Q: A glutamate sits between two valines on a strand of the target, an OmpA family protein from Burkholderia cenocepacia. The binder is an antibody Fv.

Target sequence: MMATVGRTIAASVPGAYVQVVGYTDNVPAGAISRGNNQAPSKARAREVARIFAAAGVPMQNISATGQGDADPLADNGTAPGRSRNRRVEVTVSN

Starting binder: VH: QVQLVQSGAEVKKPGSSVKVSCKASGGTLSYYNVSWVRQAPGQGLEWMGGIFPIRGTANYAQKFQGRVTITADESTSTAYMELSSLRSEDTAVYYCARFSKNVSEGKFGLDVWGQGTLVTVSS VL: AIRMTQSPSSVSASVGDRVTITCRASQGIGLLLAWYQQKPGRAPKLLISTASILASGVPSRFSGGGSGRGFTLTISSLQLEDFATYYCQQILRSPYTFGQGTKVEIK

In silico complex, binder last:
Amino acid sequence: MMATVGRTIAASVPGAYVQVVGYTDNVPAGAISRGNNQAPSKARAREVARIFAAAGVPMQNISATGQGDADPLADNGTAPGRSRNRRVEVTVSN
Amino acid sequence: QVQLVQSGAEVKKPGSSVKVSCKASGGTLSYYNVSWVRQAPGQGLEWMGGIFPIRGTANYAQKFQGRVTITADESTSTAYMELSSLRSEDTAVYYCARFSKNVSEGKFGLDVWGQGTLVTVSS
Amino acid sequence: AIRMTQSPSSVSASVGDRVTITCRASQGIGLLLAWYQQKPGRAPKLLISTASILASGVPSRFSGGGSGRGFTLTISSLQLEDFATYYCQQILRSPYTFGQGTKVEIK
Repeated sequence: MMATVGRTIAASVPGAYVQVVGYTDNVPAGAISRGNNQAPSKARAREVARIFAAAGVPMQNISATGQGDADPLADNGTAPGRSRNRRVEVTVSN
Repeated sequence: QVQLVQSGAEVKKPGSSVKVSCKASGGTLSYYNVSWVRQAPGQGLEWMGGIFPIRGTANYAQKFQGRVTITADESTSTAYMELSSLRSEDTAVYYCARFSKNVSEGKFGLDVWGQGTLVTVSS
Repeated sequence: AIRMTQSPSSVSASVGDRVTITCRASQGIGLLLAWYQQKPGRAPKLLISTASILASGVPSRFSGGGSGRGFTLTISSLQLEDFATYYCQQILRSPYTFGQGTKVEIK
């Protein structure tokens, strides 16, 4: 899925800016404070950014950021909800 | 679950402006594209523009460039669409919607919609 | 902007019929297409994301297919609640344009 999205962007929207935002569930990485979910969320976004770059999106046009456990989509009290919150969101702009 | 609640219907004169609000409850708008879509009576859906509130960046369809201003107030979780120089053909229902682009699940689209705001422009 | 063209503009059908709606993009959009259902007086509702992924709570009689420039929405056995207008939308890049709509009407 992600590589296909990257190839579509590179082929159809050359020169577009791509913003990649990573999120976590509310489970702290290694029993550290809430702020430490920033690093995992950014790492998730950077993984997608690498996939987009490999698919032909110029790296200078990709922004990868993390937002930690902010803005849950689903209930963090359930495993399915936490799985939905561990996500990457993408914006493509001209 | 995020819900989007829009301001009430408005009746406007040609040449005036309208500003429609769209308030999120049950979540924030900080990291979502909030899109504005309108529908004239008996017509299809027309994407007008959107904003990504945390970046403050707005994008507009070319048809509305120069007449539409889309803003957001993160502190109140509210987005706004202002359309100026109103004409009778701007009579429509105006929707706000959250544009989810979840690449991890492969789920993209306007997944939460406001109830719509009827704007009537009559001379 | 990427133009989206739906066909047919309307379909007259009976309960139990198989209905197929086509959407074409003016350029390749990969899988980045959404389908919406709208009933009169109501906001649109997301049916299908990313060409083929059903939104939460959407019945399995709905399916989507296609990639690149050509896409289909299929209702395998039309029900009374399926009489509505259906829209496609490209979700690749701004402006996120819609197709002109397909009205599915009772015969």

How should I read the results?

A: All structures and binding effects are predictions from modelled interfaces, not measurements. H: and L: mark the binder's heavy and light chains, each numbered sequentially, and unprefixed residues are the target's. Each design is compared with the reference, the best so far.

Q: If L:G28F goes into CDR-L1, is the complex more or less stable?

A: More stable, by prediction, so this becomes the reference. Glycine and phenylalanine both hydrogen-bond through their backbone to S12, on a target helix. No new contact explains the gain, though replacing glycine may stiffen the loop.

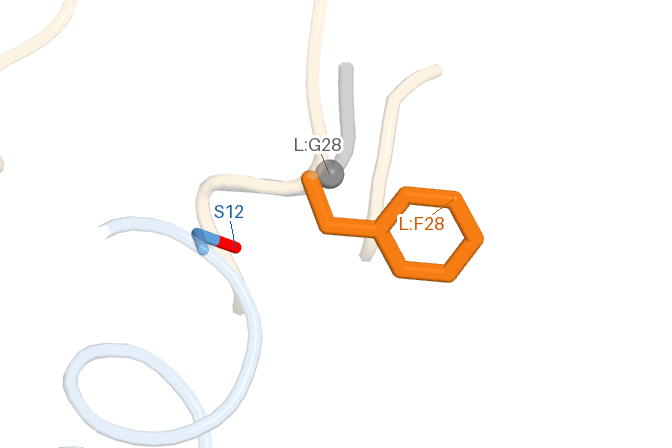
L:G28F beside S12, with the old residue gray, the new one orange and the target blue. Each close-up shows one of several predicted models, with close polar atoms joined by dashes; the text counts only contacts that most of the models share.

Q: How does the L:S94Q variant bind compared with the reference?

A: It is predicted to bind more weakly and is dropped. Either residue at this CDR-L3 position only grazes N94, at the target's end. H:Y32 gains contact with E89, but nothing in the contacts accounts for the loss.

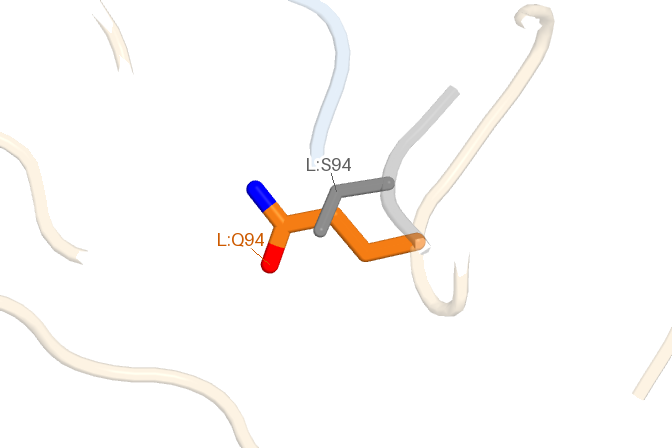
L:S94Q, with no target residue near enough to draw.

Q: True or false: H:K101F makes the binder weaker.

A: True in the model, so the lysine stays. This CDR-H3 position pairs backbone to backbone with V90. The ring keeps that bond and packs against V5 and V90, and H:Y31 and H:T28 add contacts. But the pose shifts, and L:Q27 and L:F28 lose their hydrogen bonds to S12, which may outweigh the gains.

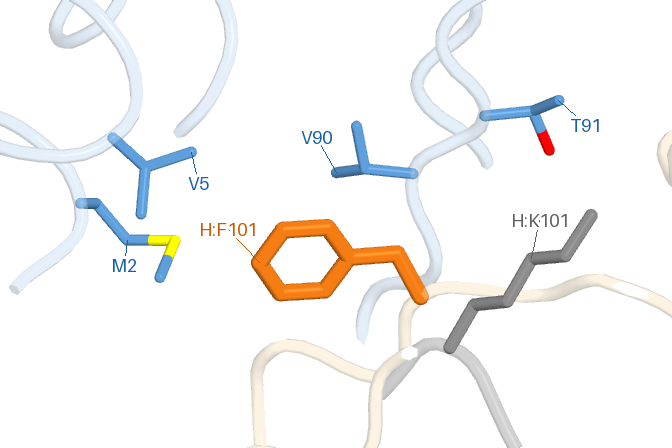
H:K101F with M2, V5, V90 and T91.

Q: Might H:S104F be expected to bind more poorly?

A: Yes, poorer binding is expected, and it is set aside. This CDR-H3 serine lies against R87 and hydrogen-bonds to the V88 backbone. Phenylalanine touches M2, R44, R87 and V88 but gives up that bond. Extra bulk seems a poor trade for a polar contact with the strand.

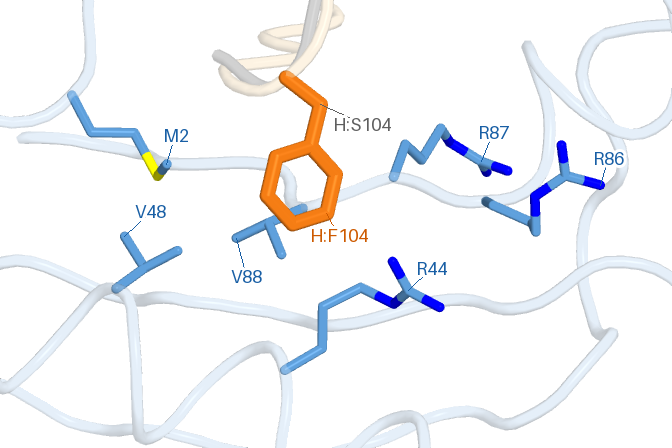
H:S104F among M2, R44, V48, R86, R87 and V88.

Q: Up, down or flat: how does H:V103A affect binding?

A: About flat, as computed, so the valine remains. In CDR-H3 it packs against V88 and V90, whereas alanine meets M2 and V90. Both pair with the V88 backbone, and with alanine H:S104 does too. Backbone pairing may matter more here than side-chain size.

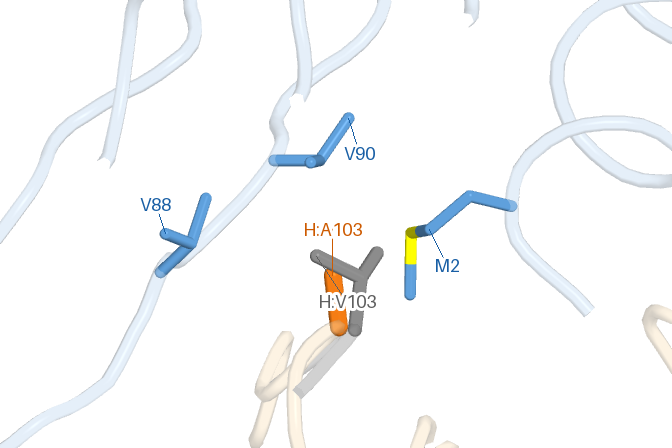
H:V103A with M2, V88 and V90.

Q: Consider H:L110R. Does it raise, lower or preserve binding?

A: It raises predicted binding and joins the reference. The leucine, late in CDR-H3, has no lasting contact with the target. Arginine forms salt bridges with D71 and E89 and rests against L73, which probably outweighs the nearby positive charge of R87. The pose shifts: H:Y31 reaches Q19 and T65, H:F52 reaches Y17, and the CDR-L1 hydrogen bonds to S12 disappear.

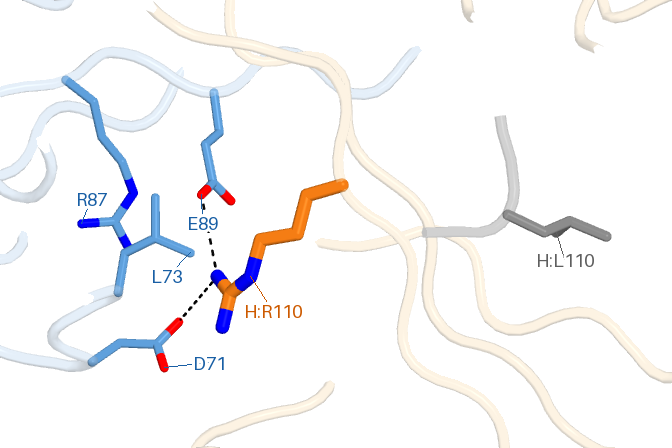
H:L110R with D71, L73, R87 and E89, the old binder overlaid on the new pose.

Q: With H:R55V, does the complex gain or lose stability?

A: It is predicted to lose a great deal, so the arginine stays. Both side chains pack against Y17 from CDR-H2, and the only bond lost is between L:S94 and N94. An arginine may suit an aromatic ring better than a short valine does, but the contacts hardly explain so large a drop.

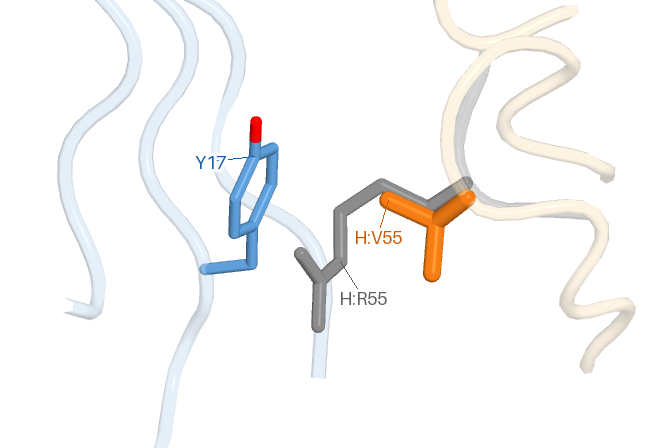
H:R55V beside Y17.

Q: How does H:K101F compare with a reference that now carries H:R110?

A: The model has it binding more tightly, and it is kept. The backbone bond to V90 persists, while the ring packs among the nonpolar M2, V5 and V90. H:R98 gains a salt bridge with E89, and L:L31 leaves T4. This time the pose holds and the CDR-L1 bonds to S12 are already gone, which may be why the same mutation now pays.

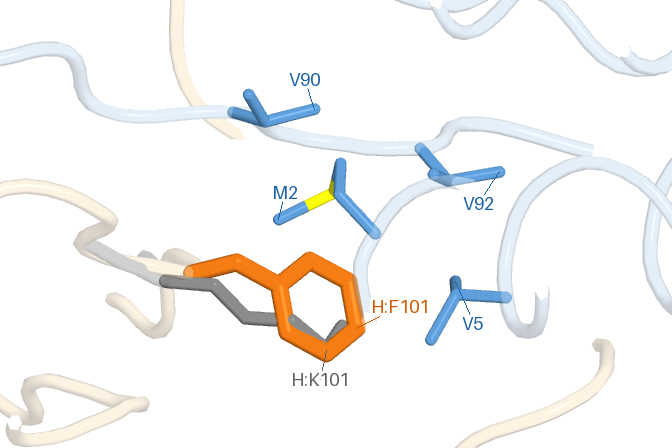
H:K101F with M2, V5, V90 and V92.

Q: True or false: L:G30Y weakens binding.

A: True, and the predicted loss is large, so the glycine stays. It only brushes T8 from CDR-L1. Tyrosine packs against S12, and H:K107 gains V5, but L:L32 loses V5, H:F101 loses M2 and H:Y32 loses E89. A large ring here seems to disturb how the binder sits against the helix.

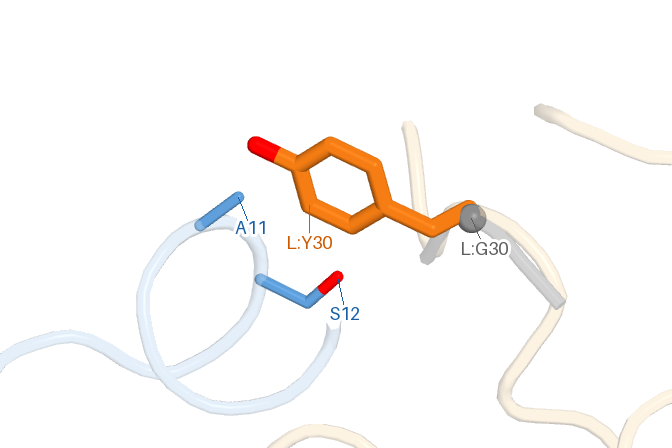
L:G30Y with A11 and S12, the old binder overlaid on the new pose.

Q: Should H:N33D, L:F28M and L:S56T together bind more poorly?

A: Yes, weaker binding is expected, and none is kept. In CDR-H1, aspartate touches S93 just as asparagine does. Methionine loses the ring's faint contact with T8 and S12. In CDR-L2, threonine merely grazes R84, to which serine hydrogen-bonds. H:Q1 gains a bond to the P72 backbone. The lost R84 bond is a plausible cost, but no single mutation can be blamed.

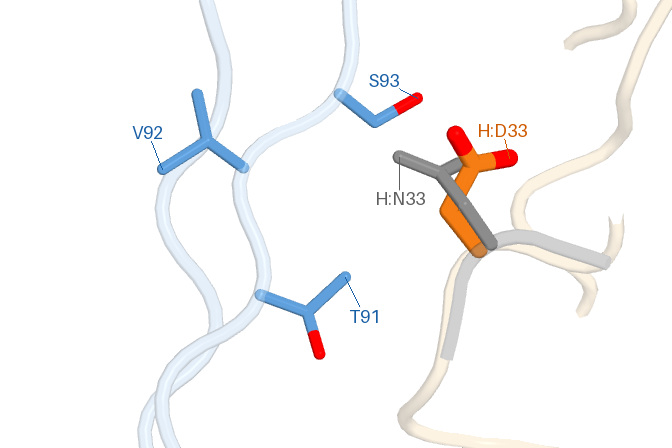
H:N33D with T91, V92 and S93.

Q: Does H:S100D send binding up, down or nowhere?

A: Down, by prediction, so the serine stays. From CDR-H3 it hydrogen-bonds to E89, whereas aspartate sets a negative charge against that glutamate, and repulsion is the likely cost. H:Y32 also loses E89, while H:F101 trades M2 for V92.

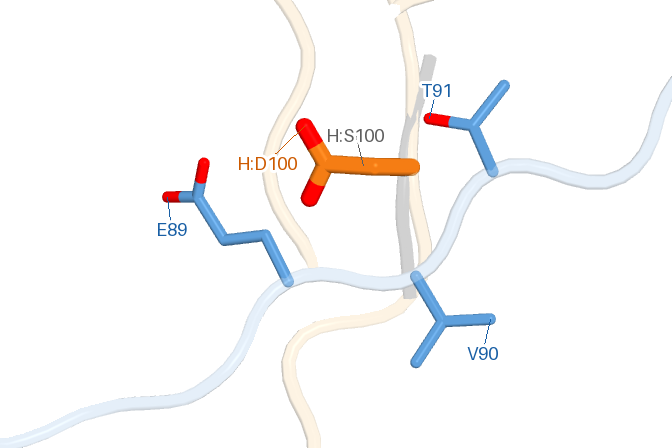
H:S100D with E89, V90 and T91.

Q: Take H:F52T. Is binding raised, lowered or preserved?

A: Roughly preserved in the model, so the reference stands. The CDR-H2 ring packs against Y17, Q19 and S93, and threonine only skims the last two. That packing apparently contributes little.

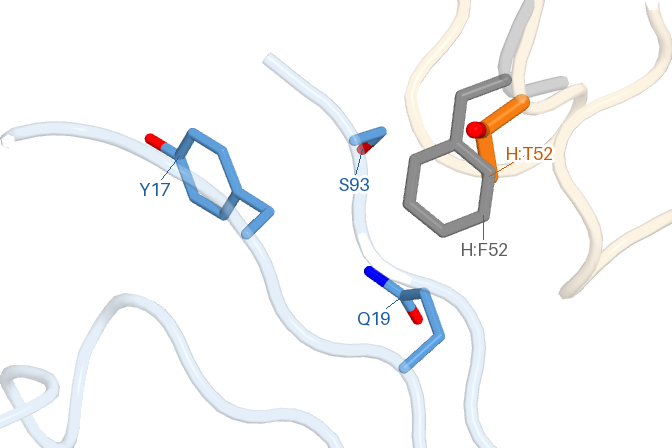
H:F52T with Y17, Q19 and S93.

Q: If H:F52T, H:F108E and L:S94Q go in together, is the complex more or less stable?

A: More stable, as modelled, and all three are carried forward. H:T52 packs against Q19. In CDR-H3, H:F108 lies against M1 and M2, but glutamate instead meets L73 and forms a salt bridge with R84. L:Q94 keeps the serine's backbone bond to N94, adds a side-chain bond to that residue's backbone and touches S93. Elsewhere, H:F99 gains a backbone bond to T91, while H:Y31 loses Q19, V21 and Q67.

The salt bridge is a tempting explanation, since H:F52T alone is neutral and L:S94Q alone hurts an earlier reference. But H:F108E is not tested alone, so the credit belongs to the set.

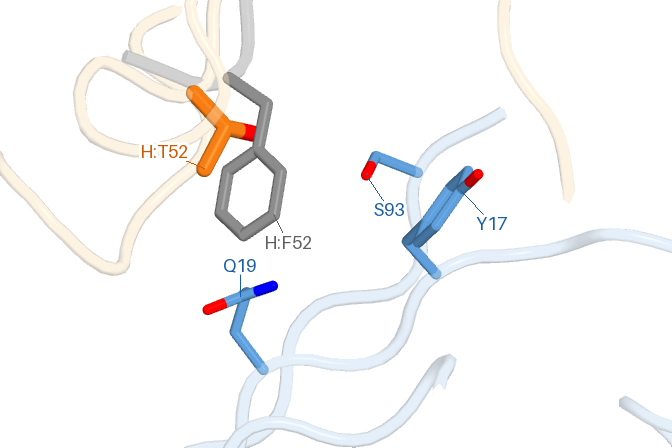
H:F52T, as part of the combined design, with Y17, Q19 and S93.

Q: How does the H:R110S variant bind relative to the reference?

A: Far more weakly, the model predicts, so the arginine stays. Serine makes no lasting contact, giving up L73 and the salt bridges with D71 and E89. The pose shifts, and although H:Y31 regains V21 and Q67, H:Q1 and H:V2 come away from P72 and D71. Since leucine also does worse than arginine, the position seems to need both reach and positive charge.

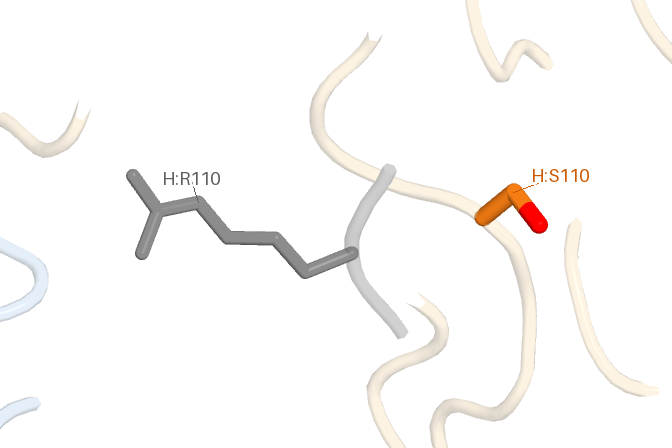
H:R110S, the old binder overlaid on the new pose, with no target residue near enough to draw.

Q: True or false: H:F101E makes a weaker binder.

A: True, much weaker by prediction, so the phenylalanine stays. Glutamate keeps the backbone bond to V90 but loses the packing against V5, V90 and V92. H:V103 gains backbone pairing with V88, while H:Q1 loses P72 and H:V2 its bond to D71. A carboxylate is probably a poor match for this patch of valines.

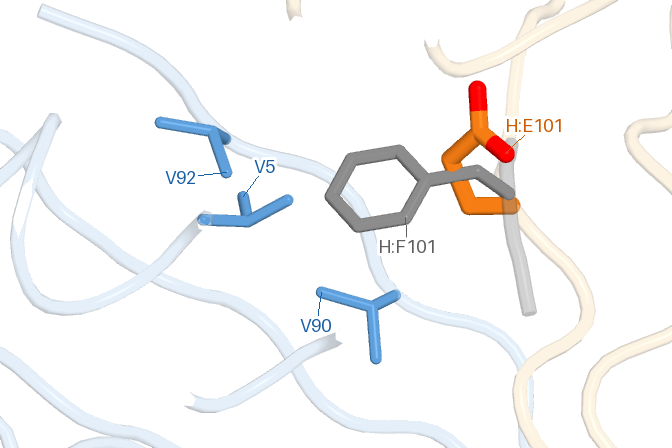
H:F101E with V5, V90 and V92.

Q: Which design is best overall?

A: The one carrying H:F52T, H:K101F, H:F108E, H:L110R, L:G28F and L:S94Q. It is predicted to bind far better than the starting design, with a confidently modelled interface.

Final binder: VH: QVQLVQSGAEVKKPGSSVKVSCKASGGTLSYYNVSWVRQAPGQGLEWMGGITPIRGTANYAQKFQGRVTITADESTSTAYMELSSLRSEDTAVYYCARFSFNVSEGKEGRDVWGQGTLVTVSS VL: AIRMTQSPSSVSASVGDRVTITCRASQFIGLLLAWYQQKPGRAPKLLISTASILASGVPSRFSGGGSGRGFTLTISSLQLEDFATYYCQQILRQPYTFGQGTKVEIK

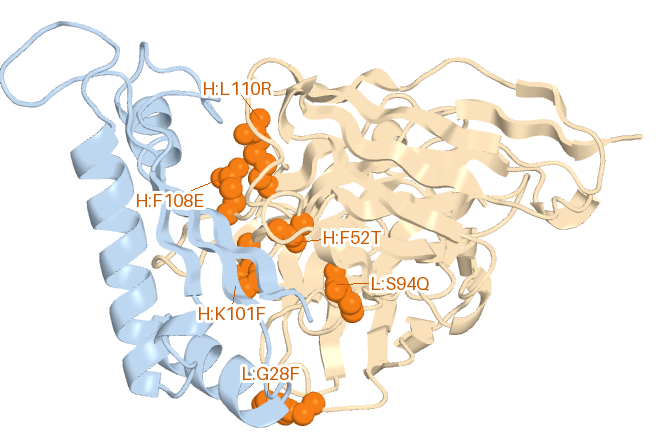
The final complex, with the target pale blue, the binder pale orange and the changed side chains as orange spheres.

Q: What does this target want from a binder?

A: The predictions favor a CDR-H3 that pairs with the target's backbone at V90 and offers matching side chains around it. The acidic D71 and E89 call for a long, positive residue at H:110, supported by H:R98 and an uncharged hydrogen-bonding H:S100. With H:R110 in place, the patch of V5, V90 and V92 favors an aromatic ring at H:101. They also favor H:R55 against Y17, phenylalanine over glycine at L:28 and, less certainly, glutamate at H:108 facing R84, alongside H:T52 and L:Q94. Smaller side chains are tolerated at H:52 and H:103.

They disfavor acids at H:100 and H:101, short side chains at H:55 and H:110, and bulky rings at H:104 and L:30.